This site asks a binder to cover greasy patches on a strand surface while satisfying the many positive charges around them. The target is a MazF family transcriptional regulator from Sulfurovum sp. FS08-3. All structures and binding outcomes here were computed, and none was measured.

Target sequence: MVGDIYLAKIYFTSGENYKLRPILIIKQNSFGDVIYIPFTTNTQNQNAFTFTNNFLKEGEFKKQSYLIVDKTCTLQKNLLTKKIATIKNEILKDVLNRYCGFLHNEKVE

Starting binder, a 66-residue minibinder: QNDYEWDDEFVEYAAQEAYKYSDRFRSREDIEEFLDAFADFMWDDDDDDGDFDEAFAAFVRFYLNR

Computed backbone of the complex, before any changes:
């Protein structure tokens, strides 16, 4: 689960509309939730972590993608629809270090 | 690796919706093949006003004519 990449149902505020989006699972809790970092194809995010397929143990991305490492969310596991990849352990460590660095530096800019 | 299957509940929902557009969707394998293609299609769109039903309708016509 941790280090796995899933397609998940990501709902908008209305609660009726969603998109299937890839997300990186970084933590599980005992309440049936996961903590995740979202992917995007949009390079306009200032803290986007460029992602390449050689970061994966398994699976592949067909489009250039980026991790939004300063944006974490919680999601119930039942909104996960399909596992699509698994990230290499060393890359997961780098992603977590970048996220933790963001948290420690409240004045990122 | 066994986690690489589509969620059963999601497949059932997709099947019910896909049948509205064509009876060529007859098996779970047909729906899973469609969903794989649809996921790739949706991933190219980072627009925050995404509507699943609208995206589904747009893509199913493309998929049936490919």
């Amino acid at each position: 689960m941790v280090g796995d990449i899933y397609l998940a149902k990501i709902y908008f505020t209305s609660g009726e509309n969603y998109k299937l989006r890839p997300i990186l699972i970084i933590k599980q809790n005992s309440f049936g939730d996961v903590i995740y970092i979202p992917f995007t194809t949009n390079t306009q995010n200032q803290n986007a972590f460029t992602f390449t397929n050689n970061f994966l143990k398994e699976g592949e991305f067909k489009k250039q993608s980026y991790l939004i490492v300063d944006k974490t969310c919680t999601l119930q596991k039942n909104l996960l629809t399909k596992k699509i990849a698994t990230i290499k352990n060393e890359i997961l460590k780098d992603v977590l270090n970048r996220y933790c660095g963001f948290l420690h530096n409240e004045k990122v800019e | 690796q066994n986690d690489y299957e589509w969620d059963d509940e999601f497949v059932e929902y997709a099947a019910q919706e896909a049948y509205k557009y064509s009876d060529r969707f007859r098996s779970r394998e047909d729906i899973e093949e469609f969903l794989d293609a649809f996921a790739d299609f949706m991933w190219d769109d980072d627009d925050d006003d995404g509507d699943f039903d609208e995206a589904f309708a747009a893509f199913v016509r493309f998929y049936l004519n490919r």

The binder's opening loop lay along target residues T81 to I84, with W6 reaching the target's L7 and L20. Binder F10, W43 and F52 added aromatic packing, while its aspartates met the target's K82, K62 and R21. Replacements below are always in the binder, and the residues they touch belong to the target.

Round 1 tried F10Y+A39G+D46Y. F10 in helix 1 had packed against K9, Y18, L20 and T81, A39 in helix 2 had grazed L7, and loop residue D46 had paired with R21. Predicted affinity decreased sharply, and no reliable pose emerged. A lost salt bridge or a glycine-loosened helix could have contributed.

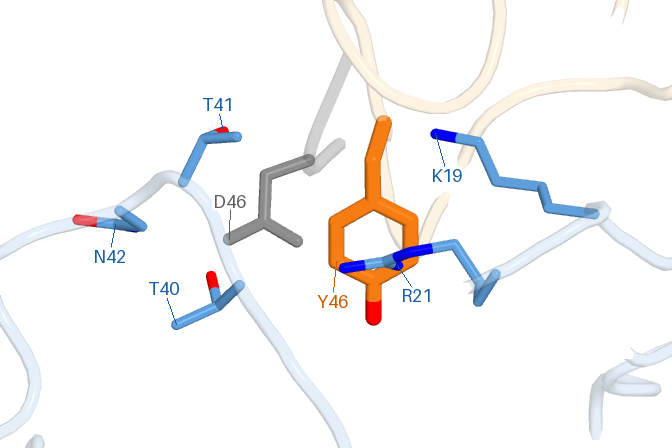
D46Y overlaid on the earlier pose near R21 and T40, with the old side chain gray, the new one orange and target residues blue. Only one of the repeated predictions is pictured each time, with dashes for its possible hydrogen bonds; the description keeps to bonds found in a majority of the models.

Round 2 combined D3W+D7T+D36W. In the opening loop, D3 and D7 had made backbone hydrogen bonds with K83 and T81, while D36 in helix 2 had a salt bridge to K82. The set was computed to be strongly unfavorable. The binder could not be placed with confidence, perhaps because bulky rings replaced acids near lysines.

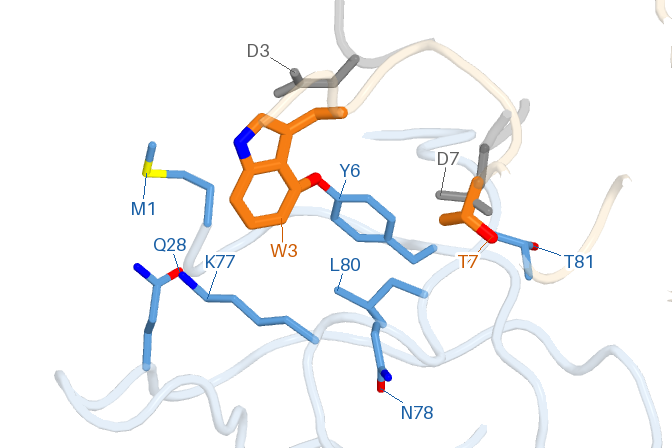
D3W and D7T, with target residues including K77, L80 and T81.

In round 3, D3S+F10E+F52H altered the residue against K83, the ring on L20 and the helix 3 ring against Y18. The modelled interface deteriorated. S3 and H52 preserved their contacts, but E10 exchanged broad packing for a salt bridge with K9, and binder M42 shifted from L20 to K19. Lost nonpolar cover was a plausible cost.

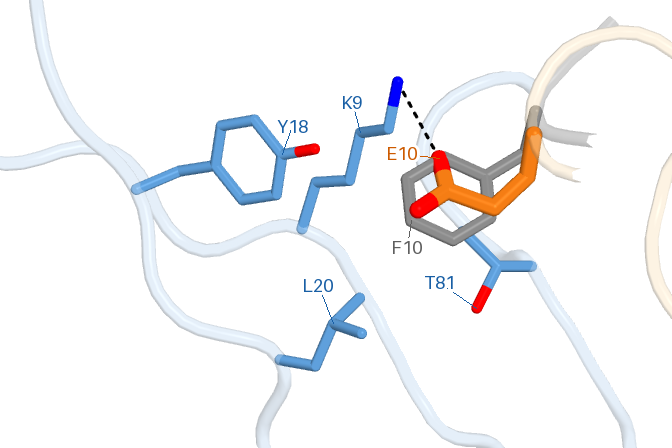
F10E beside K9, Y18, L20 and T81.

D7L+D36G+F52K, in round 4, replaced the partners of T81, K82 and Y18. This was predicted to be very harmful and left the binding mode uncertain. Removing acids and adding a lysine probably suited the basic surface poorly.

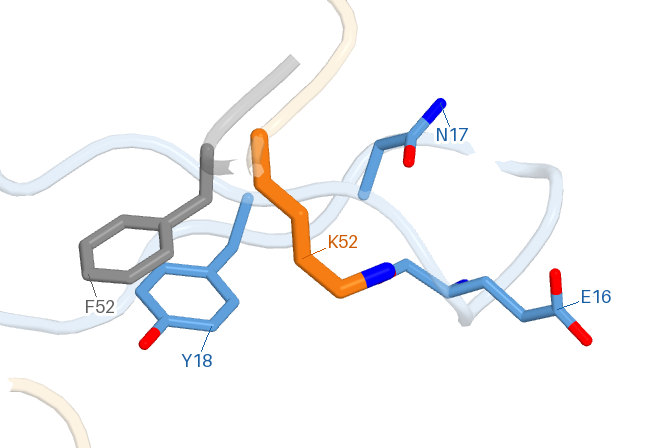
F52K overlaid on the earlier pose near E16, N17 and Y18.

Round 5 tested Q1E+D7L+D48E, all in loops. Q1 had no lasting contact, D7 bonded to T81, and D48 brushed F12. Predicted affinity fell steeply, with no dependable pose. Since the other positions were peripheral, D7L was the likeliest cause, though it was not isolated.

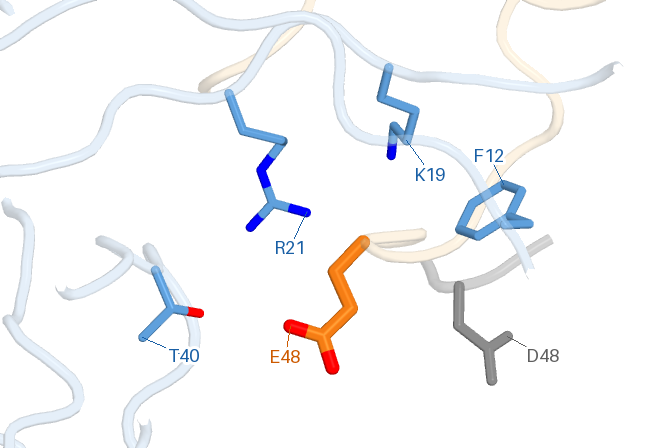
D48E overlaid on the earlier pose near F12, K19 and R21.

Round 6 made the single replacement D36Y, at the salt bridge to K82. It was computed to be unfavorable. The tyrosine packed and hydrogen bonded with K82, but binder D40 also lost its salt bridge to K62. New contacts from binder Y4 and M42 apparently did not repay the lost charge pairing.

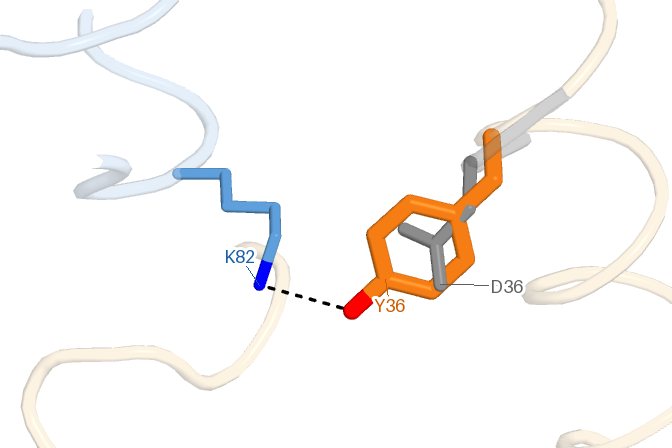
D36Y beside K82.

W43K came in round 7. This helix 2 tryptophan had packed on P22, F39, T40 and T41 and hydrogen bonded to S65. The modelled interface deteriorated badly, and no credible pose remained. Lysine presumably could not replace the ring's broad surface, and it brought positive charge toward R21.

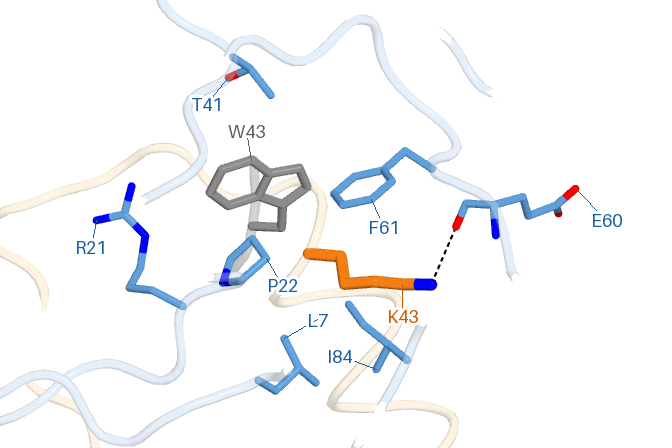
W43K with target residues including R21, P22 and F61.

Round 8 used D46E to lengthen the acid paired with R21. The change was predicted to be harmless but brought no gain, so the working design stayed the same. E46 kept the salt bridge and added hydrogen bonds to K19, T40 and T41. Such polar bonds may merely have replaced bonds to water.

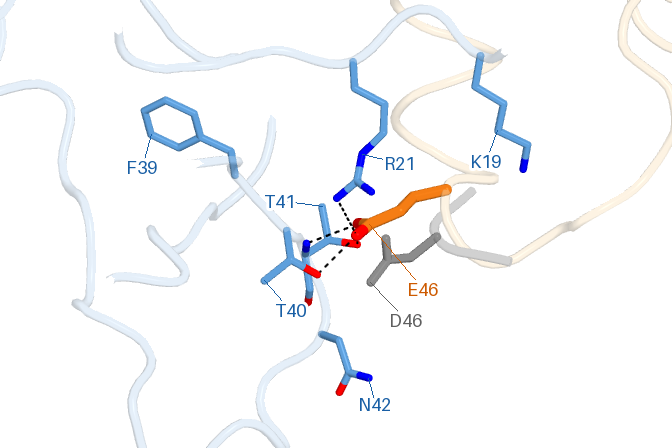
D46E among K19, R21, T40 and T41.

Round 9 introduced D49W, at a loop position that had only skimmed F12. Predicted affinity increased greatly, and this became the working design. W49 itself made no persistent target contact. Elsewhere, binder Y4 and M42 gained backbone hydrogen bonds to K82 and R21, and W43 reached L7. The benefit seemed indirect, perhaps through a reshaped loop.

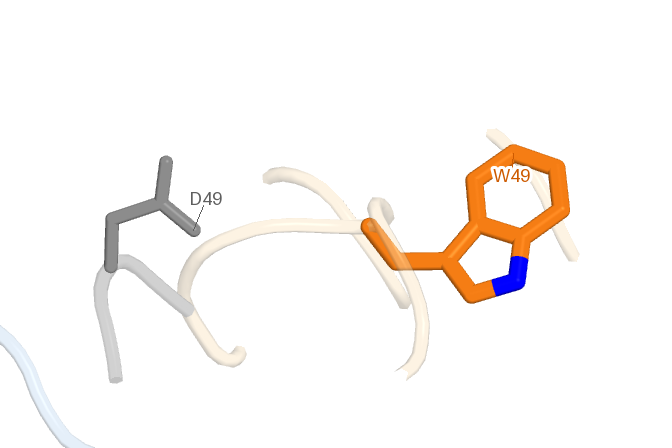
D49W, with the old binder overlaid on the new pose and no target residue near enough to draw.

In round 10, E5Q neutralized an opening-loop residue at the fringe of T81 and K82. The computed effect was strongly unfavorable. Q5 stayed just as marginal, yet binder M42 and W43 lost their backbone bonds to R21, and W43 left L7. The local contacts did not explain this.

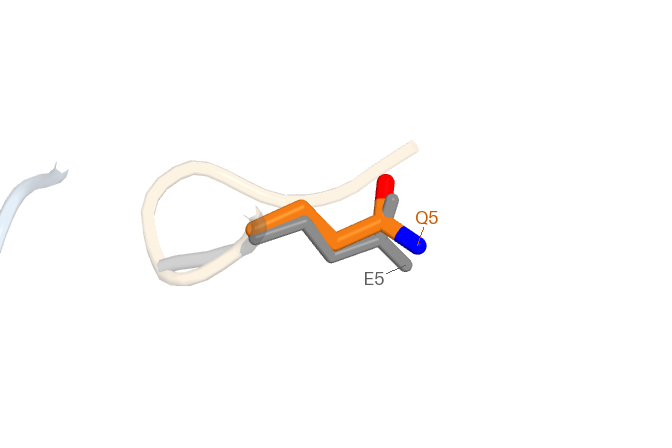
E5Q, with no target residue near enough to draw.

Round 11 joined E5R+W43P+D44A. E5 was peripheral, W43 by now packed on L7, P22, F61 and I84, and loop residue D44 paired with K63. The modelled interface deteriorated severely. P43 lost steady contact, A44 moved against P22, T40 and T41, and binder D45 lost its salt bridge to R21. Removal of the tryptophan was the leading suspect, consistent with W43K.

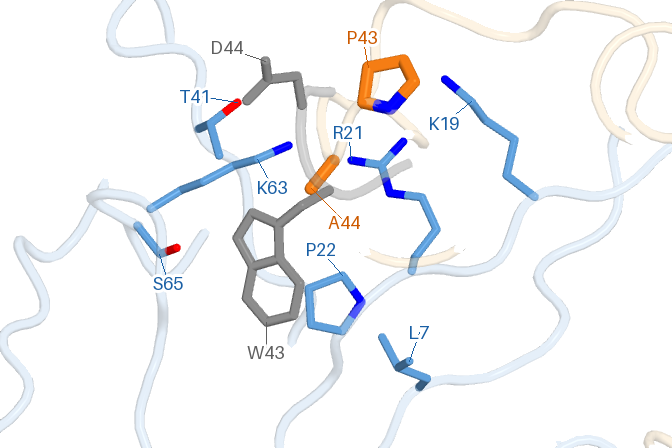
W43P and D44A near L7, R21, P22 and K63.

Round 12 applied W6F+D7T+F10W. W6 had covered L7, L20, T81 and K82, D7 had bonded to T81, and F10 had rested on L20 and T81. Predicted affinity dropped heavily, and the docking became unreliable. Ring size may have mattered, but D7T confounded that reading.

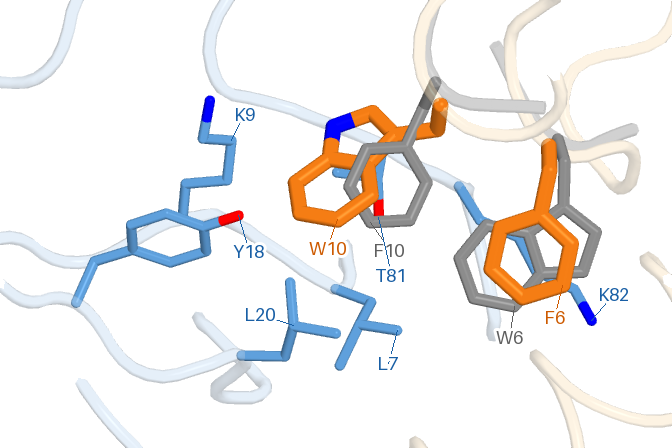
F10W and W6F around L7, L20, T81 and K82.

E5R+F34L+D51G followed in round 13. E5 lay at the margin, F34 in helix 2 had no steady target contact, and loop residue D51 packed on F12 and N17 and hydrogen bonded to N17. The combination was predicted to be helpful and was carried forward alongside D49W. R5 and L34 added no steady contacts and G51 only grazed the target, while binder D3 gained a salt bridge to K83 and W43 left L7. Glycine may have eased the turn into helix 3, but no replacement could be credited alone. The tolerance of R5 also argued against simple loss of negative charge as the explanation for E5Q.

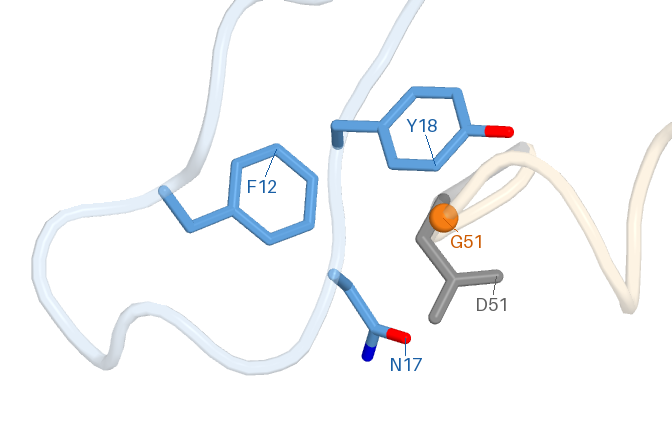
D51G beside F12, N17 and Y18.

Round 14 tried D3W+Y4D+W6E. D3 paired with K83, Y4 packed on K83 and I84 and bonded to E58 and K82, and W6 covered L7 and L20. The result was computed to be highly unfavorable, with no trustworthy pose. Acids probably made poor substitutes for rings over nonpolar residues, even among lysines.

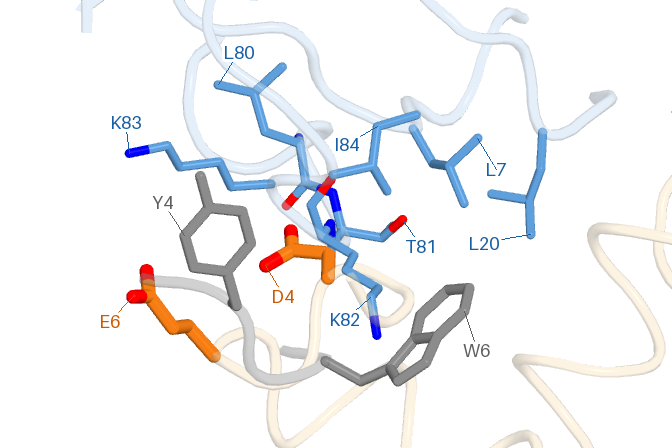
Y4D and W6E overlaid on the earlier pose near L7, L20, K83 and I84.

In round 15, Y4F+D7P+D40Y changed the hydrogen bond partners of E58 and T81 and the helix 2 acid paired with K62. Predicted affinity decreased markedly. All still packed on the target, but those hydrogen bonds and the salt bridge were gone. Phenylalanine lacks the hydroxyl, proline the backbone NH and tyrosine the charge, so each could have contributed.

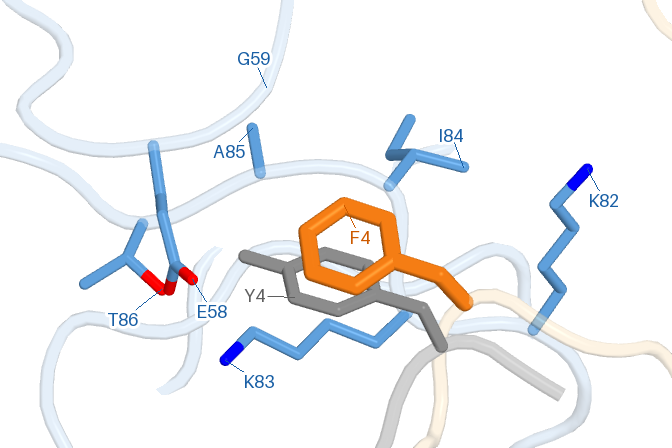
Y4F near E58, G59, K83 and I84.

Round 16 added a hydroxyl through F52Y. F52 had packed on Y18 and L20 and paired its backbone with that of Y18. This was predicted to be very harmful. Y52 still touched Y18 but left L20, and its backbone bond moved to N17. The backbone bonds from binder Y4, M42 and W43 to K82 and R21 also vanished, suggesting that accommodating the hydroxyl displaced the binder.

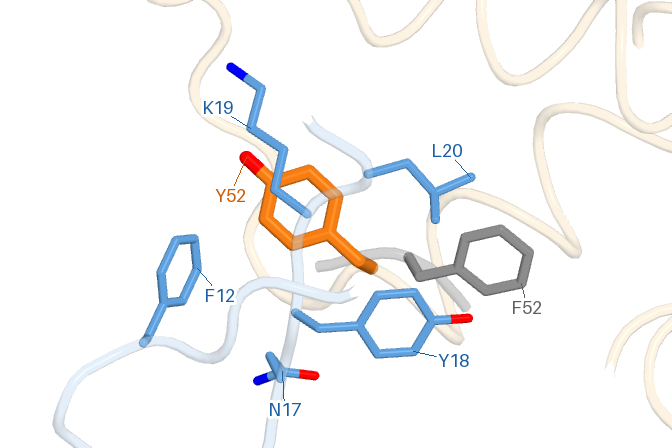
F52Y among F12, N17, Y18 and L20.

D44A+D45Q+D47S, in round 17, stripped acids from the loop after helix 2. D44 had engaged T41 and K63, D45 had bound R21, T40 and T41, and D47 had brushed K19. The modelled interface deteriorated. A44 and S47 made backbone bonds to K63 and K19, but Q45 disengaged and binder W43 slid from F61 toward F39. The lost salt bridges probably had helped hold this loop in place.

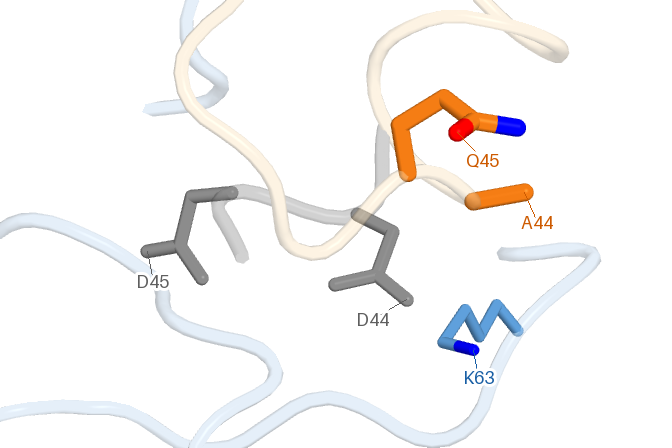
D45Q and D44A with K63, the old binder overlaid on the new pose.

Round 18 tested D3P+F10M+M42N. D3 paired with K83, F10 spanned K9, Y18, L20 and T81, and M42 in helix 2 bonded through its backbone to R21. Predicted affinity decreased. P3 touched K83 without a salt bridge, M10 no longer reached T81, and N42 lost steady contact. The cost may have been shared among them.

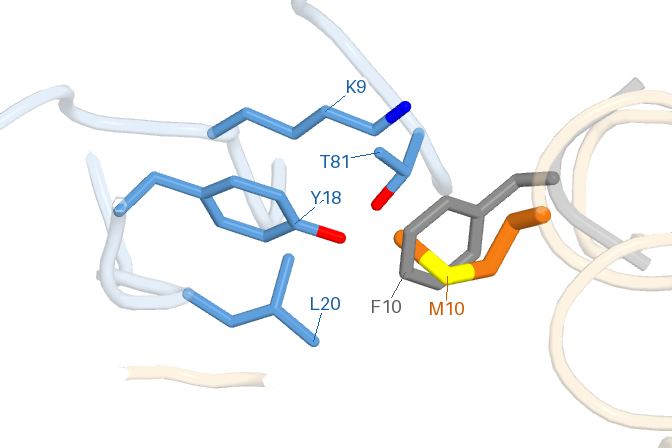
F10M beside K9, Y18, L20 and T81.

The best design was that of round 13, carrying E5R+F34L+D49W+D51G. Its interface was confidently modelled and its predicted affinity far exceeded the start's, although none of these replacements held a steady target contact.

Final binder: QNDYRWDDEFVEYAAQEAYKYSDRFRSREDIEELLDAFADFMWDDDDDWGGFDEAFAAFVRFYLNR

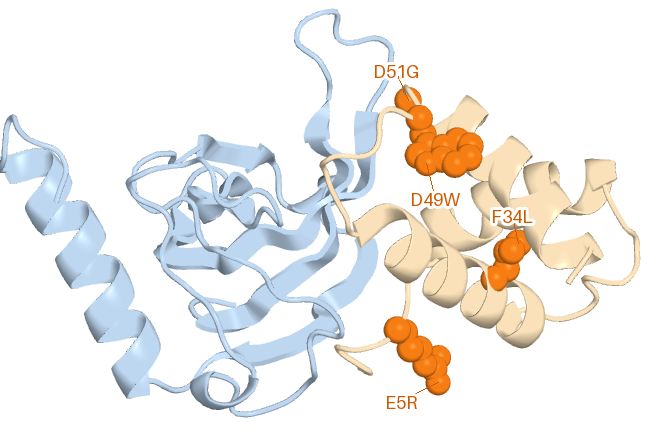
The final complex, with the target pale blue, the binder pale orange and side chains differing from the start as orange spheres.

The predictions favor aromatic anchors surrounded by well-placed acids. Single replacements best support keeping binder W43 over target P22 and its neighbors, F52 without a hydroxyl against Y18 and L20, and D36 paired with K82. Combined replacements more tentatively support Y4 against E58 and I84, W6 and F10 around L20, and D7 beside T81. They also favor acids at binder positions 3, 40, 44 and 45, facing target K83, K62, K63 and R21. The modelled interface argues against putting charges in place of the rings, trading salt bridges for bulk, or disturbing the backbone bonds to R21 and Y18. Predicted gains came from peripheral positions such as W49, but E5Q showed that even the margins can be sensitive.